# Shaping a minibinder against a DUF4265 domain-containing protein

The binder covers a patch of strands and loops on its target, a DUF4265 domain-containing protein. This surface mixes aromatic rings with polar and charged side chains.

Target sequence: MTDDHVKIHFRMDVGEDGWPPASVESLWAVDLGDGTVRLDNTPWFVRGVASDDIIRVEIDEDGARWAGETVRARRTARSG

Starting design, a three-helix minibinder of 75 residues: MVMRLLRRIIEAKNSDGPPGERGLAQRKRTHAMLLRAYASTARRLGADSRMARFLATLIENVQEDIDHYERKLAQ

Predicted structure:
């Protein structure tokens, strides 16, 4: 049931005041097998994404998964 | 000083295990760390301080993950 969980990484822009106090936030997601993942964590810092969102990932030379474009699954109620 | 503590808590979060019984236990420990950090920060800087309000938000976010994973594990 959880065998496909992978850790993905979001780059963050650290402001001039030092916030957020990290340049990367790592979250757990379910690997969907098609180059996307379904987020399975509540972000602390990253804005504009939520648990259950579908996110495209890119794998770097070291095998780390980096979050790219959000493929909006529209699981949340529409803003409005 | 508060930034150094927060960085250590973030590192612990970034090193936690996947969702499951171990991941749930790790998140409960993180929650306890955040509660202690909140209490200290609110005492020293005030509950209205930027850092105390942020820590309160993190506590709520971690609690949501804990509740979510507990429901999943119960099913």
């Amino acid at each position: 049931m959880t065998d496909d969980h992978v850790k993905i990484h979001f780059r963050m822009d650290v402001g001039e005041d030092g916030w957020p106090p990290a340049s990367v936030e790592s979250l757990w997601a379910v690997d969907l097998g098609d180059g996307t993942v379904r987020l399975d964590n509540t972000p602390w810092f990253v804005r504009g994404v939520a648990s259950d969102d579908i996110i495209r990932v890119e794998i770097d030379e070291d095998g780390a998964r980096w979050a790219g474009e959000t493929v909006r699954a529209r699981r949340t109620a529409r803003s409005g | 000083m508060v930034m150094r503590l927060l960085r250590r808590i973030i590192e612990a979060k970034n090193s936690d295990g996947p969702p499951g019984e171990r991941g749930l236990a790790q998140r409960k420990r993180t929650h306890a760390m955040l509660l202690r950090a909140y209490a200290s920060t609110a005492r020293r800087l005030g509950a209205d301080s930027r850092m105390a309000r942020f820590l309160a938000t993190l506590i709520e976010n971690v609690q949501e993950d804990i509740d979510h994973y507990e429901r999943k594990l119960a099913q």

All structures and binding outcomes here are computed predictions rather than measurements. Each variant adds one mutation to the working design, the best so far, and is compared with it.

## 1. Glutamate 64 to leucine

What happens when Glu64, in the binder's third helix and only brushing target Thr42, becomes leucine?

Predicted affinity increases greatly, and this variant becomes the working design. Leu64 also just brushes Thr42, while binder Asn14 gains contacts with target Val24 and Glu25. Removing a charge or favoring the helix may help, but the local contact does not explain so large a gain.

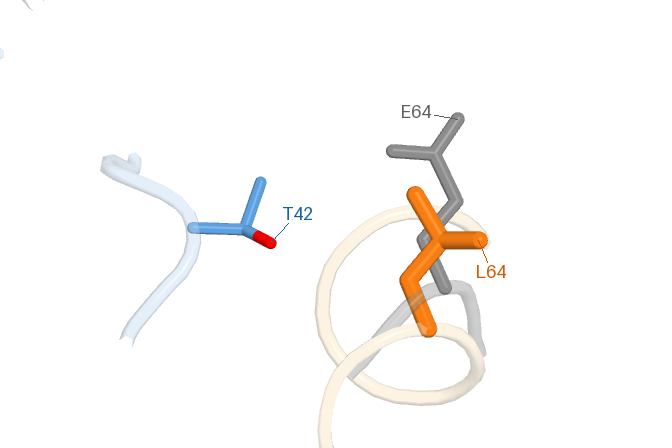
Glutamate 64 to leucine beside target Thr42, with the old side chain gray, the new one orange and the target blue. Dashes in these pictures mark polar contacts in a single prediction; the text goes by what most predictions agree on, which may be fewer bonds.

## 2. Asparagine 14 to histidine

Asn14 in the binder's first helix lies against target Glu25 and Ser26 and hydrogen-bonds to the backbone of Val24 and Ser26. How does histidine fare here?

It gives a much poorer predicted binder. His14 keeps only the bond from its own backbone to target Lys7. The small amide probably fits the target strand in a way the bulkier ring cannot.

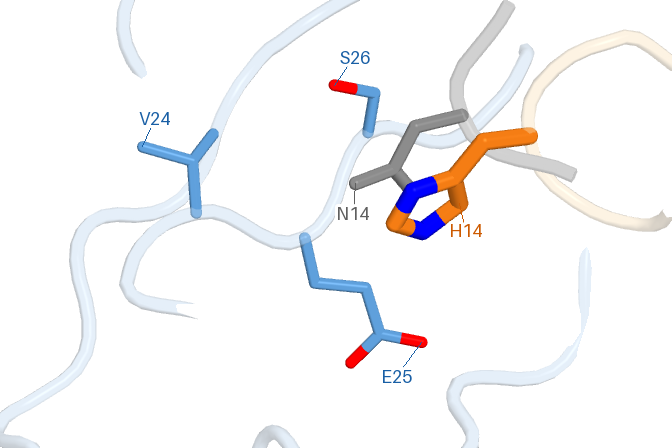
Asparagine 14 to histidine, with target Val24, Glu25 and Ser26.

## 3. Arginine 27 to glutamine

Arg27 in the binder's second helix hydrogen-bonds to target Asn41. What does glutamine change?

The mutation is predicted to be harmless, but brings no gain and is not kept. The shorter Gln27 hardly reaches Asn41, and binder Lys13 loses its salt bridge to target Glu25. Neither interaction appears essential here.

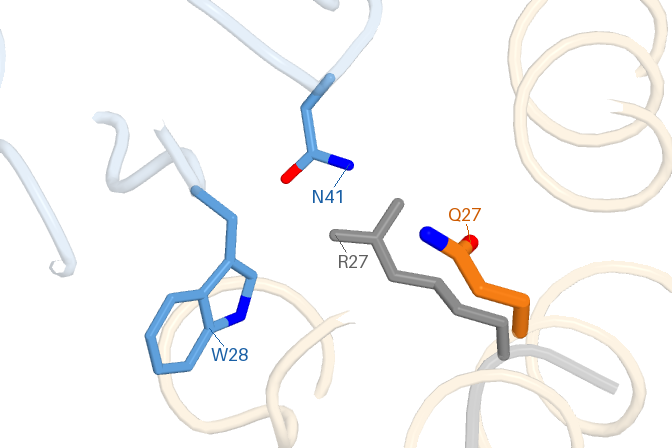
Arginine 27 to glutamine, with target Trp28 and Asn41.

## 4. Leucine 58 to lysine

Leu58 in the binder's third helix rests against target Trp44. What if it becomes lysine?

Predicted affinity decreases sharply. Lys58 still meets Trp44 and even adds a hydrogen bond to its backbone. That bond probably cannot repay the cost of drawing a charged group out of water into a nonpolar contact.

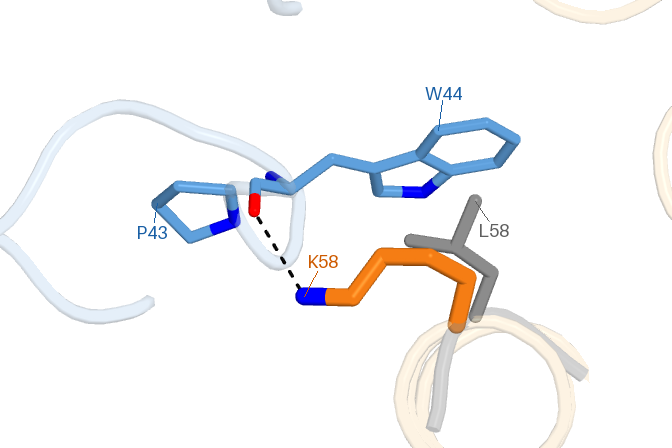
Leucine 58 to lysine, with target Pro43 and Trp44.

## 5. Proline 19 to isoleucine

Pro19, in the loop after the binder's first helix, nestles against target His5 and Trp28. How does isoleucine compare?

It is predicted to be very harmful. Ile19 loses the Trp28 contact and only grazes target His5 and Asp40. Proline restricts the backbone and sits well against aromatic rings, so both loop shape and fit may suffer.

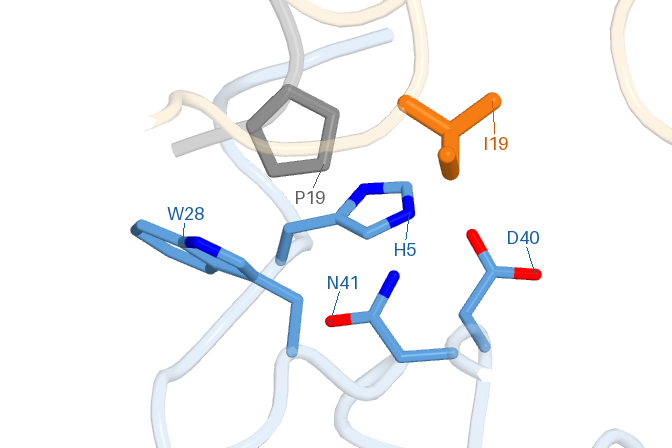
Proline 19 to isoleucine, with target His5, Trp28, Asp40 and Asn41.

## 6. Methionine 1 to serine

Met1, at the binder's amino terminus, has no lasting contact with the target. Does serine make a difference?

The mutation is predicted to be helpful and joins Leu64 in the working design. Ser1 makes no lasting contact either, so the interface offers no explanation for the gain.

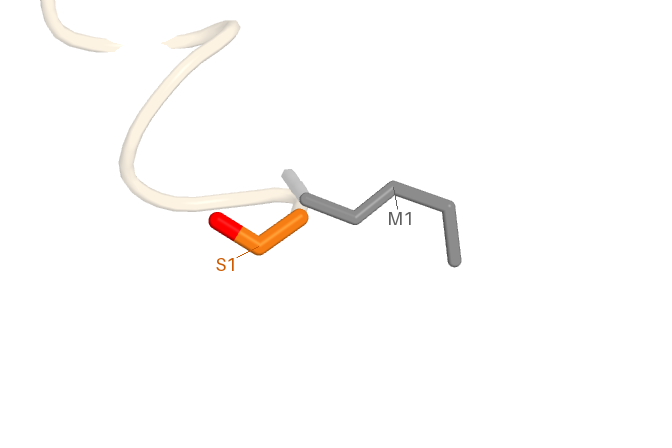
Methionine 1 to serine, with no target residue close enough to show.

## 7. Serine 15 to threonine

Ser15 ends the binder's first helix, in light contact with target Lys7. What does threonine do?

Predicted affinity is about the same, and serine stays. Thr15 remains at the fringe, where there seems to be room for its extra methyl group. Binder Asp16 gains a salt bridge to Lys7 without evident benefit.

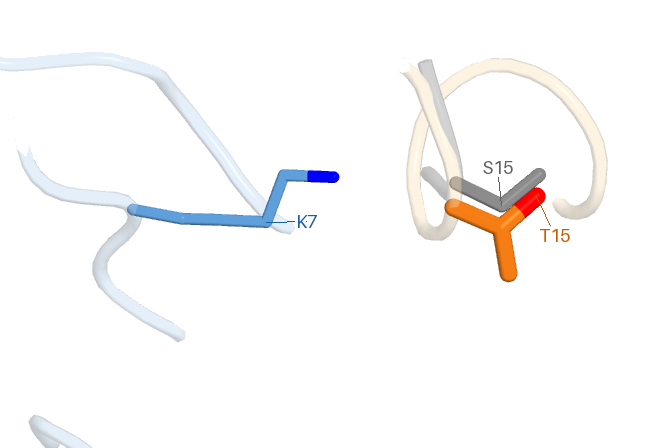
Serine 15 to threonine, with target Lys7.

## 8. Aspartate 16 to leucine

In the binder's loop, Asp16 hydrogen-bonds to target Trp28 through its side chain and to target Lys7 through its backbone. What follows from a leucine here?

The variant is a far poorer predicted binder. Leu16 makes only a backbone hydrogen bond to Trp28, and contacts along the binder's first helix shift. A likely cause is that a hydrocarbon side chain cannot accept the hydrogen bond that aspartate does.

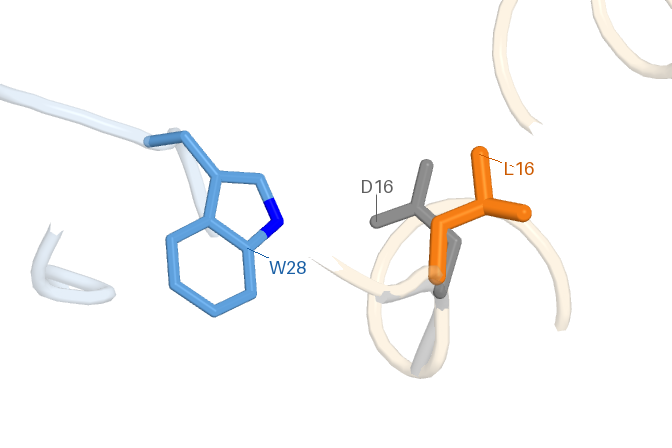
Aspartate 16 to leucine, with target Trp28.

## 9. Aspartate 16 to tryptophan

What if the same Asp16, bonded to target Lys7 and Trp28, becomes tryptophan?

Predicted affinity decreases, though less than with leucine. Trp16 bonds to both residues through its backbone and leans on target Trp44. These contacts may partly offset the missing side-chain bond to Trp28, but the working design keeps aspartate.

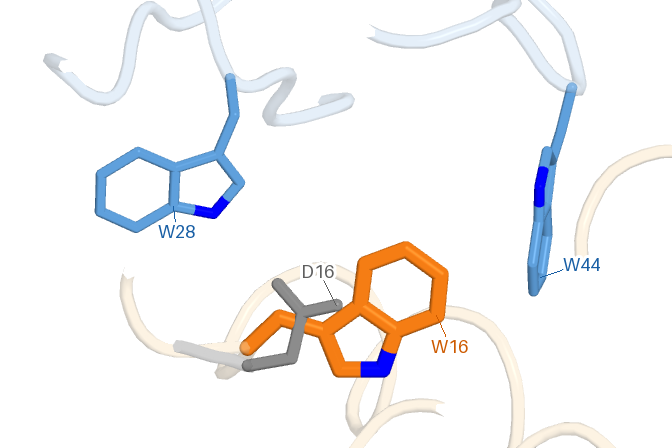
Aspartate 16 to tryptophan, with target Trp28 and Trp44.

## 10. Histidine 68 to glutamine

His68 in the binder's third helix lies against target Asp40 and hydrogen-bonds to it. How does glutamine perform?

The mutation is predicted to be strongly harmful. Gln68 scarcely contacts Asp40, and binder Arg27 and Tyr69 lose their bonds to target Asn41. Glutamine can form hydrogen bonds, but in this design it seems poorly placed to hold that target loop.

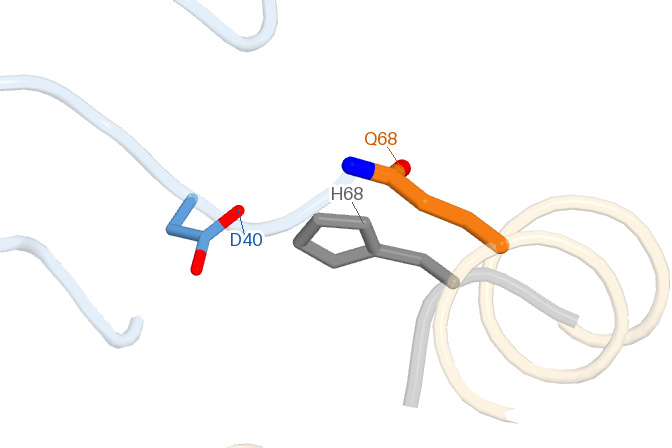
Histidine 68 to glutamine, with target Asp40.

## 11. Leucine 58 to valine

Binder Leu58 sits against target Trp44. What is the effect of valine, another nonpolar residue?

The result is a poorer predicted binder, though the loss is smaller than with lysine. Val58 still touches Trp44. Its shorter, branched side chain may fill the space less well, and valine is generally less suited to a helix.

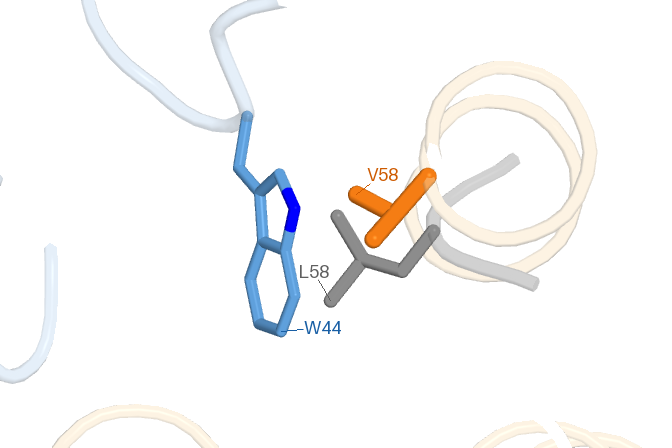
Leucine 58 to valine, with target Trp44.

## 12. Phenylalanine 54 to arginine

Phe54 in the binder's third helix contacts target Trp19 and Phe45. What happens with arginine in its place?

Predicted affinity increases, and the working design now carries Ser1, Arg54 and Leu64. Arg54 gives up Phe45 but stays against Trp19 and forms a salt bridge with target Asp17. Its long, charged side chain plausibly suits a spot where a ring adjoins an acid. Binder Ile10 also shifts from target Pro21 and Trp44 toward Ala22 and Glu25, so the bridge may not be the whole reason.

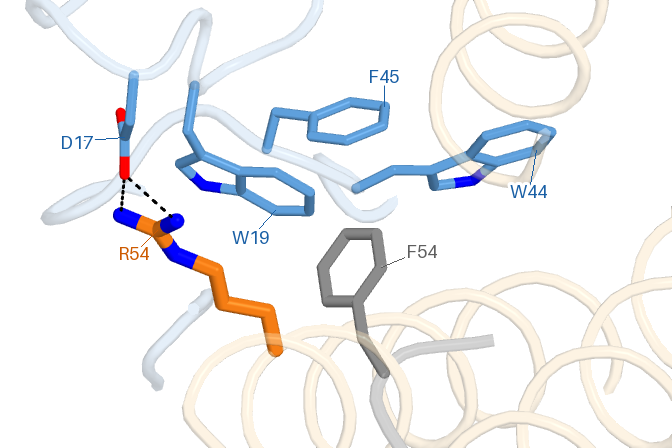
Phenylalanine 54 to arginine, with target Asp17, Trp19, Trp44 and Phe45.

## 13. Isoleucine 9 to methionine

Ile9 in the binder's first helix presses against target Trp44. How does methionine compare?

The swap is predicted to be harmless, with no advantage, so isoleucine remains. Met9 only skims Trp44, while binder Met3 and Leu58 pick up contact with target Trp19. These small changes may balance out.

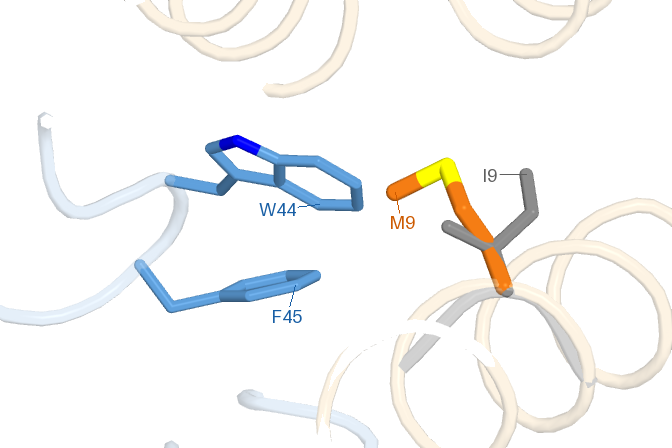
Isoleucine 9 to methionine, with target Trp44 and Phe45.

## 14. Threonine 57 to serine

Thr57 in the binder's third helix has no persistent partner on the target. Does changing it to serine matter?

Predicted affinity hardly moves, and the mutation is left out. Ser57 finds no partner either, which suggests that the lost methyl group contributes little.

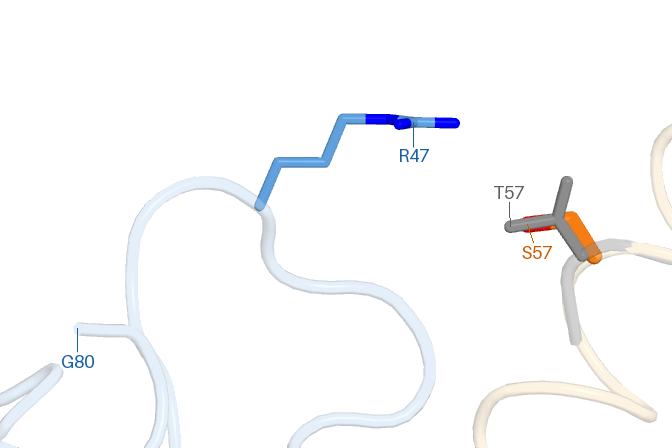
Threonine 57 to serine, with target Arg47 and Gly80.

## 15. Glycine 17 to proline

Gly17 in the binder's loop hydrogen-bonds through its backbone to target Trp28. What does proline do here?

It gives an about equally good predicted binder and is not adopted. Pro17 preserves the bond, while the backbone bond to target Lys7 passes from binder Asp16 to Lys13. The loop apparently accommodates proline's restricted geometry.

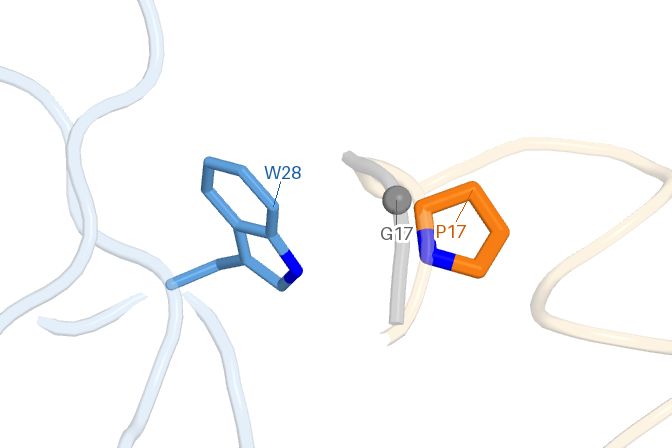
Glycine 17 to proline, with target Trp28.

## 16. Arginine 50 to threonine

Arg50 in the binder's third helix forms a salt bridge with target Asp17. What if it becomes threonine?

The mutation is predicted to be harmless, and the working design stays as it is. Thr50 has no regular contact with the target. The lost bridge may be dispensable because binder Arg54 also pairs with Asp17.

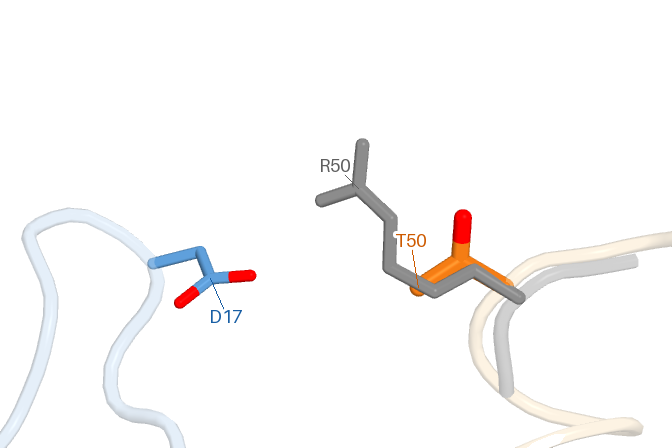
Arginine 50 to threonine, with target Asp17.

## 17. Leucine 58 to phenylalanine

Binder Leu58 now touches both Trp44 and Phe45 on the target. How does phenylalanine fare?

Predicted affinity is essentially unchanged, so leucine is retained. Phe58 meets the same residues. Taken with lysine and valine, this suggests that the position favors a nonpolar side chain of leucine's size or somewhat larger.

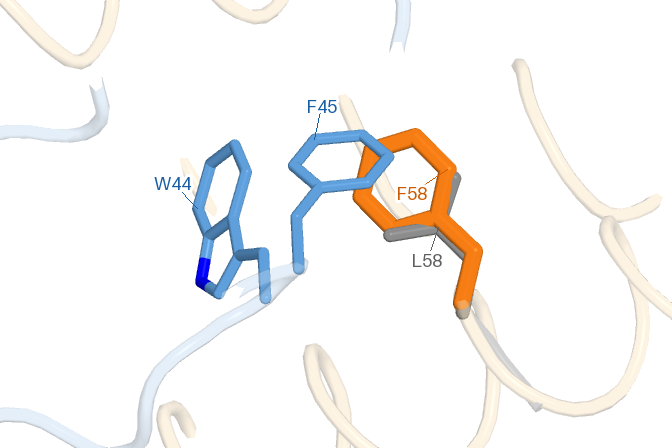
Leucine 58 to phenylalanine, with target Trp44 and Phe45.

## 18. Histidine 68 to glutamine

With Ser1 and Arg54 in the working design, binder His68 hydrogen-bonds to both the backbone and side chain of target Asp40. What does glutamine do in this setting?

This time it is predicted to be harmless, though it is not carried forward. Gln68 keeps the bond to the Asp40 backbone and adds bonds to target Thr42 and Ser51. These partners, missing in variant 10, may explain why the same mutation fares so differently.

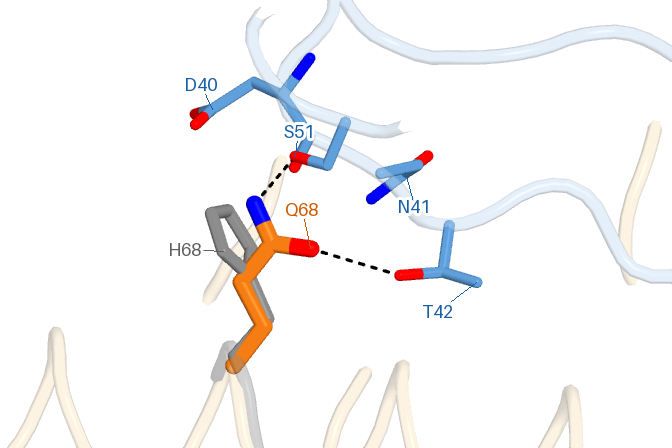
Histidine 68 to glutamine, with target Asp40, Asn41, Thr42 and Ser51.

## The best design

Variant 12 is the best overall, combining methionine 1 to serine, phenylalanine 54 to arginine and glutamate 64 to leucine. It is a far better predicted binder than the start, and its interface is modelled with confidence.

Final sequence: SVMRLLRRIIEAKNSDGPPGERGLAQRKRTHAMLLRAYASTARRLGADSRMARRLATLIENVQLDIDHYERKLAQ

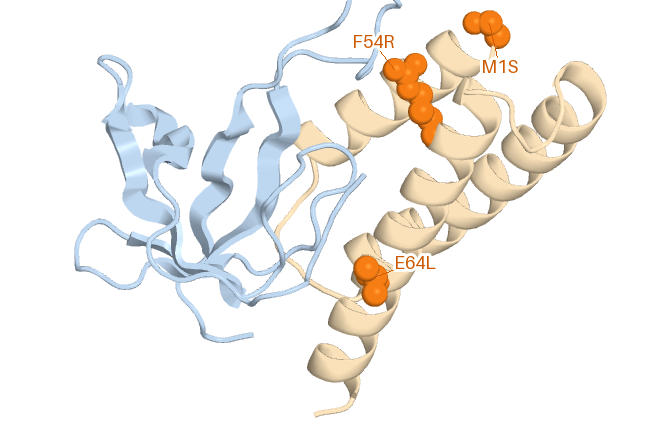
The final complex, with the target pale blue, the binder pale orange and the side chains that differ from the start as orange spheres.

## What this target wants from a binder

The predictions favor nonpolar cover for target Trp44 and Phe45, with leucine or phenylalanine at binder position 58. Nearby, arginine at 54 reaches both Trp19 and Asp17 on the target. At 64, beside target Thr42, leucine is strongly preferred to glutamate, and at 1 serine is preferred to methionine, though contacts explain neither preference well.

Along the target's strands, the favored binder residues are compact: asparagine at 14 to bond to the backbone, aspartate at 16 to accept a hydrogen bond from Trp28, and proline at 19 to fit against His5 and Trp28. Binder position 68 appears to need a side chain that bonds to the target's Asp40 loop, which histidine does more consistently than glutamine. Positions 9, 15, 17, 27, 50 and 57 each tolerate the one substitution tried.

The predictions argue against lysine or valine at 58, histidine at 14, large nonpolar residues at 16 and isoleucine at 19.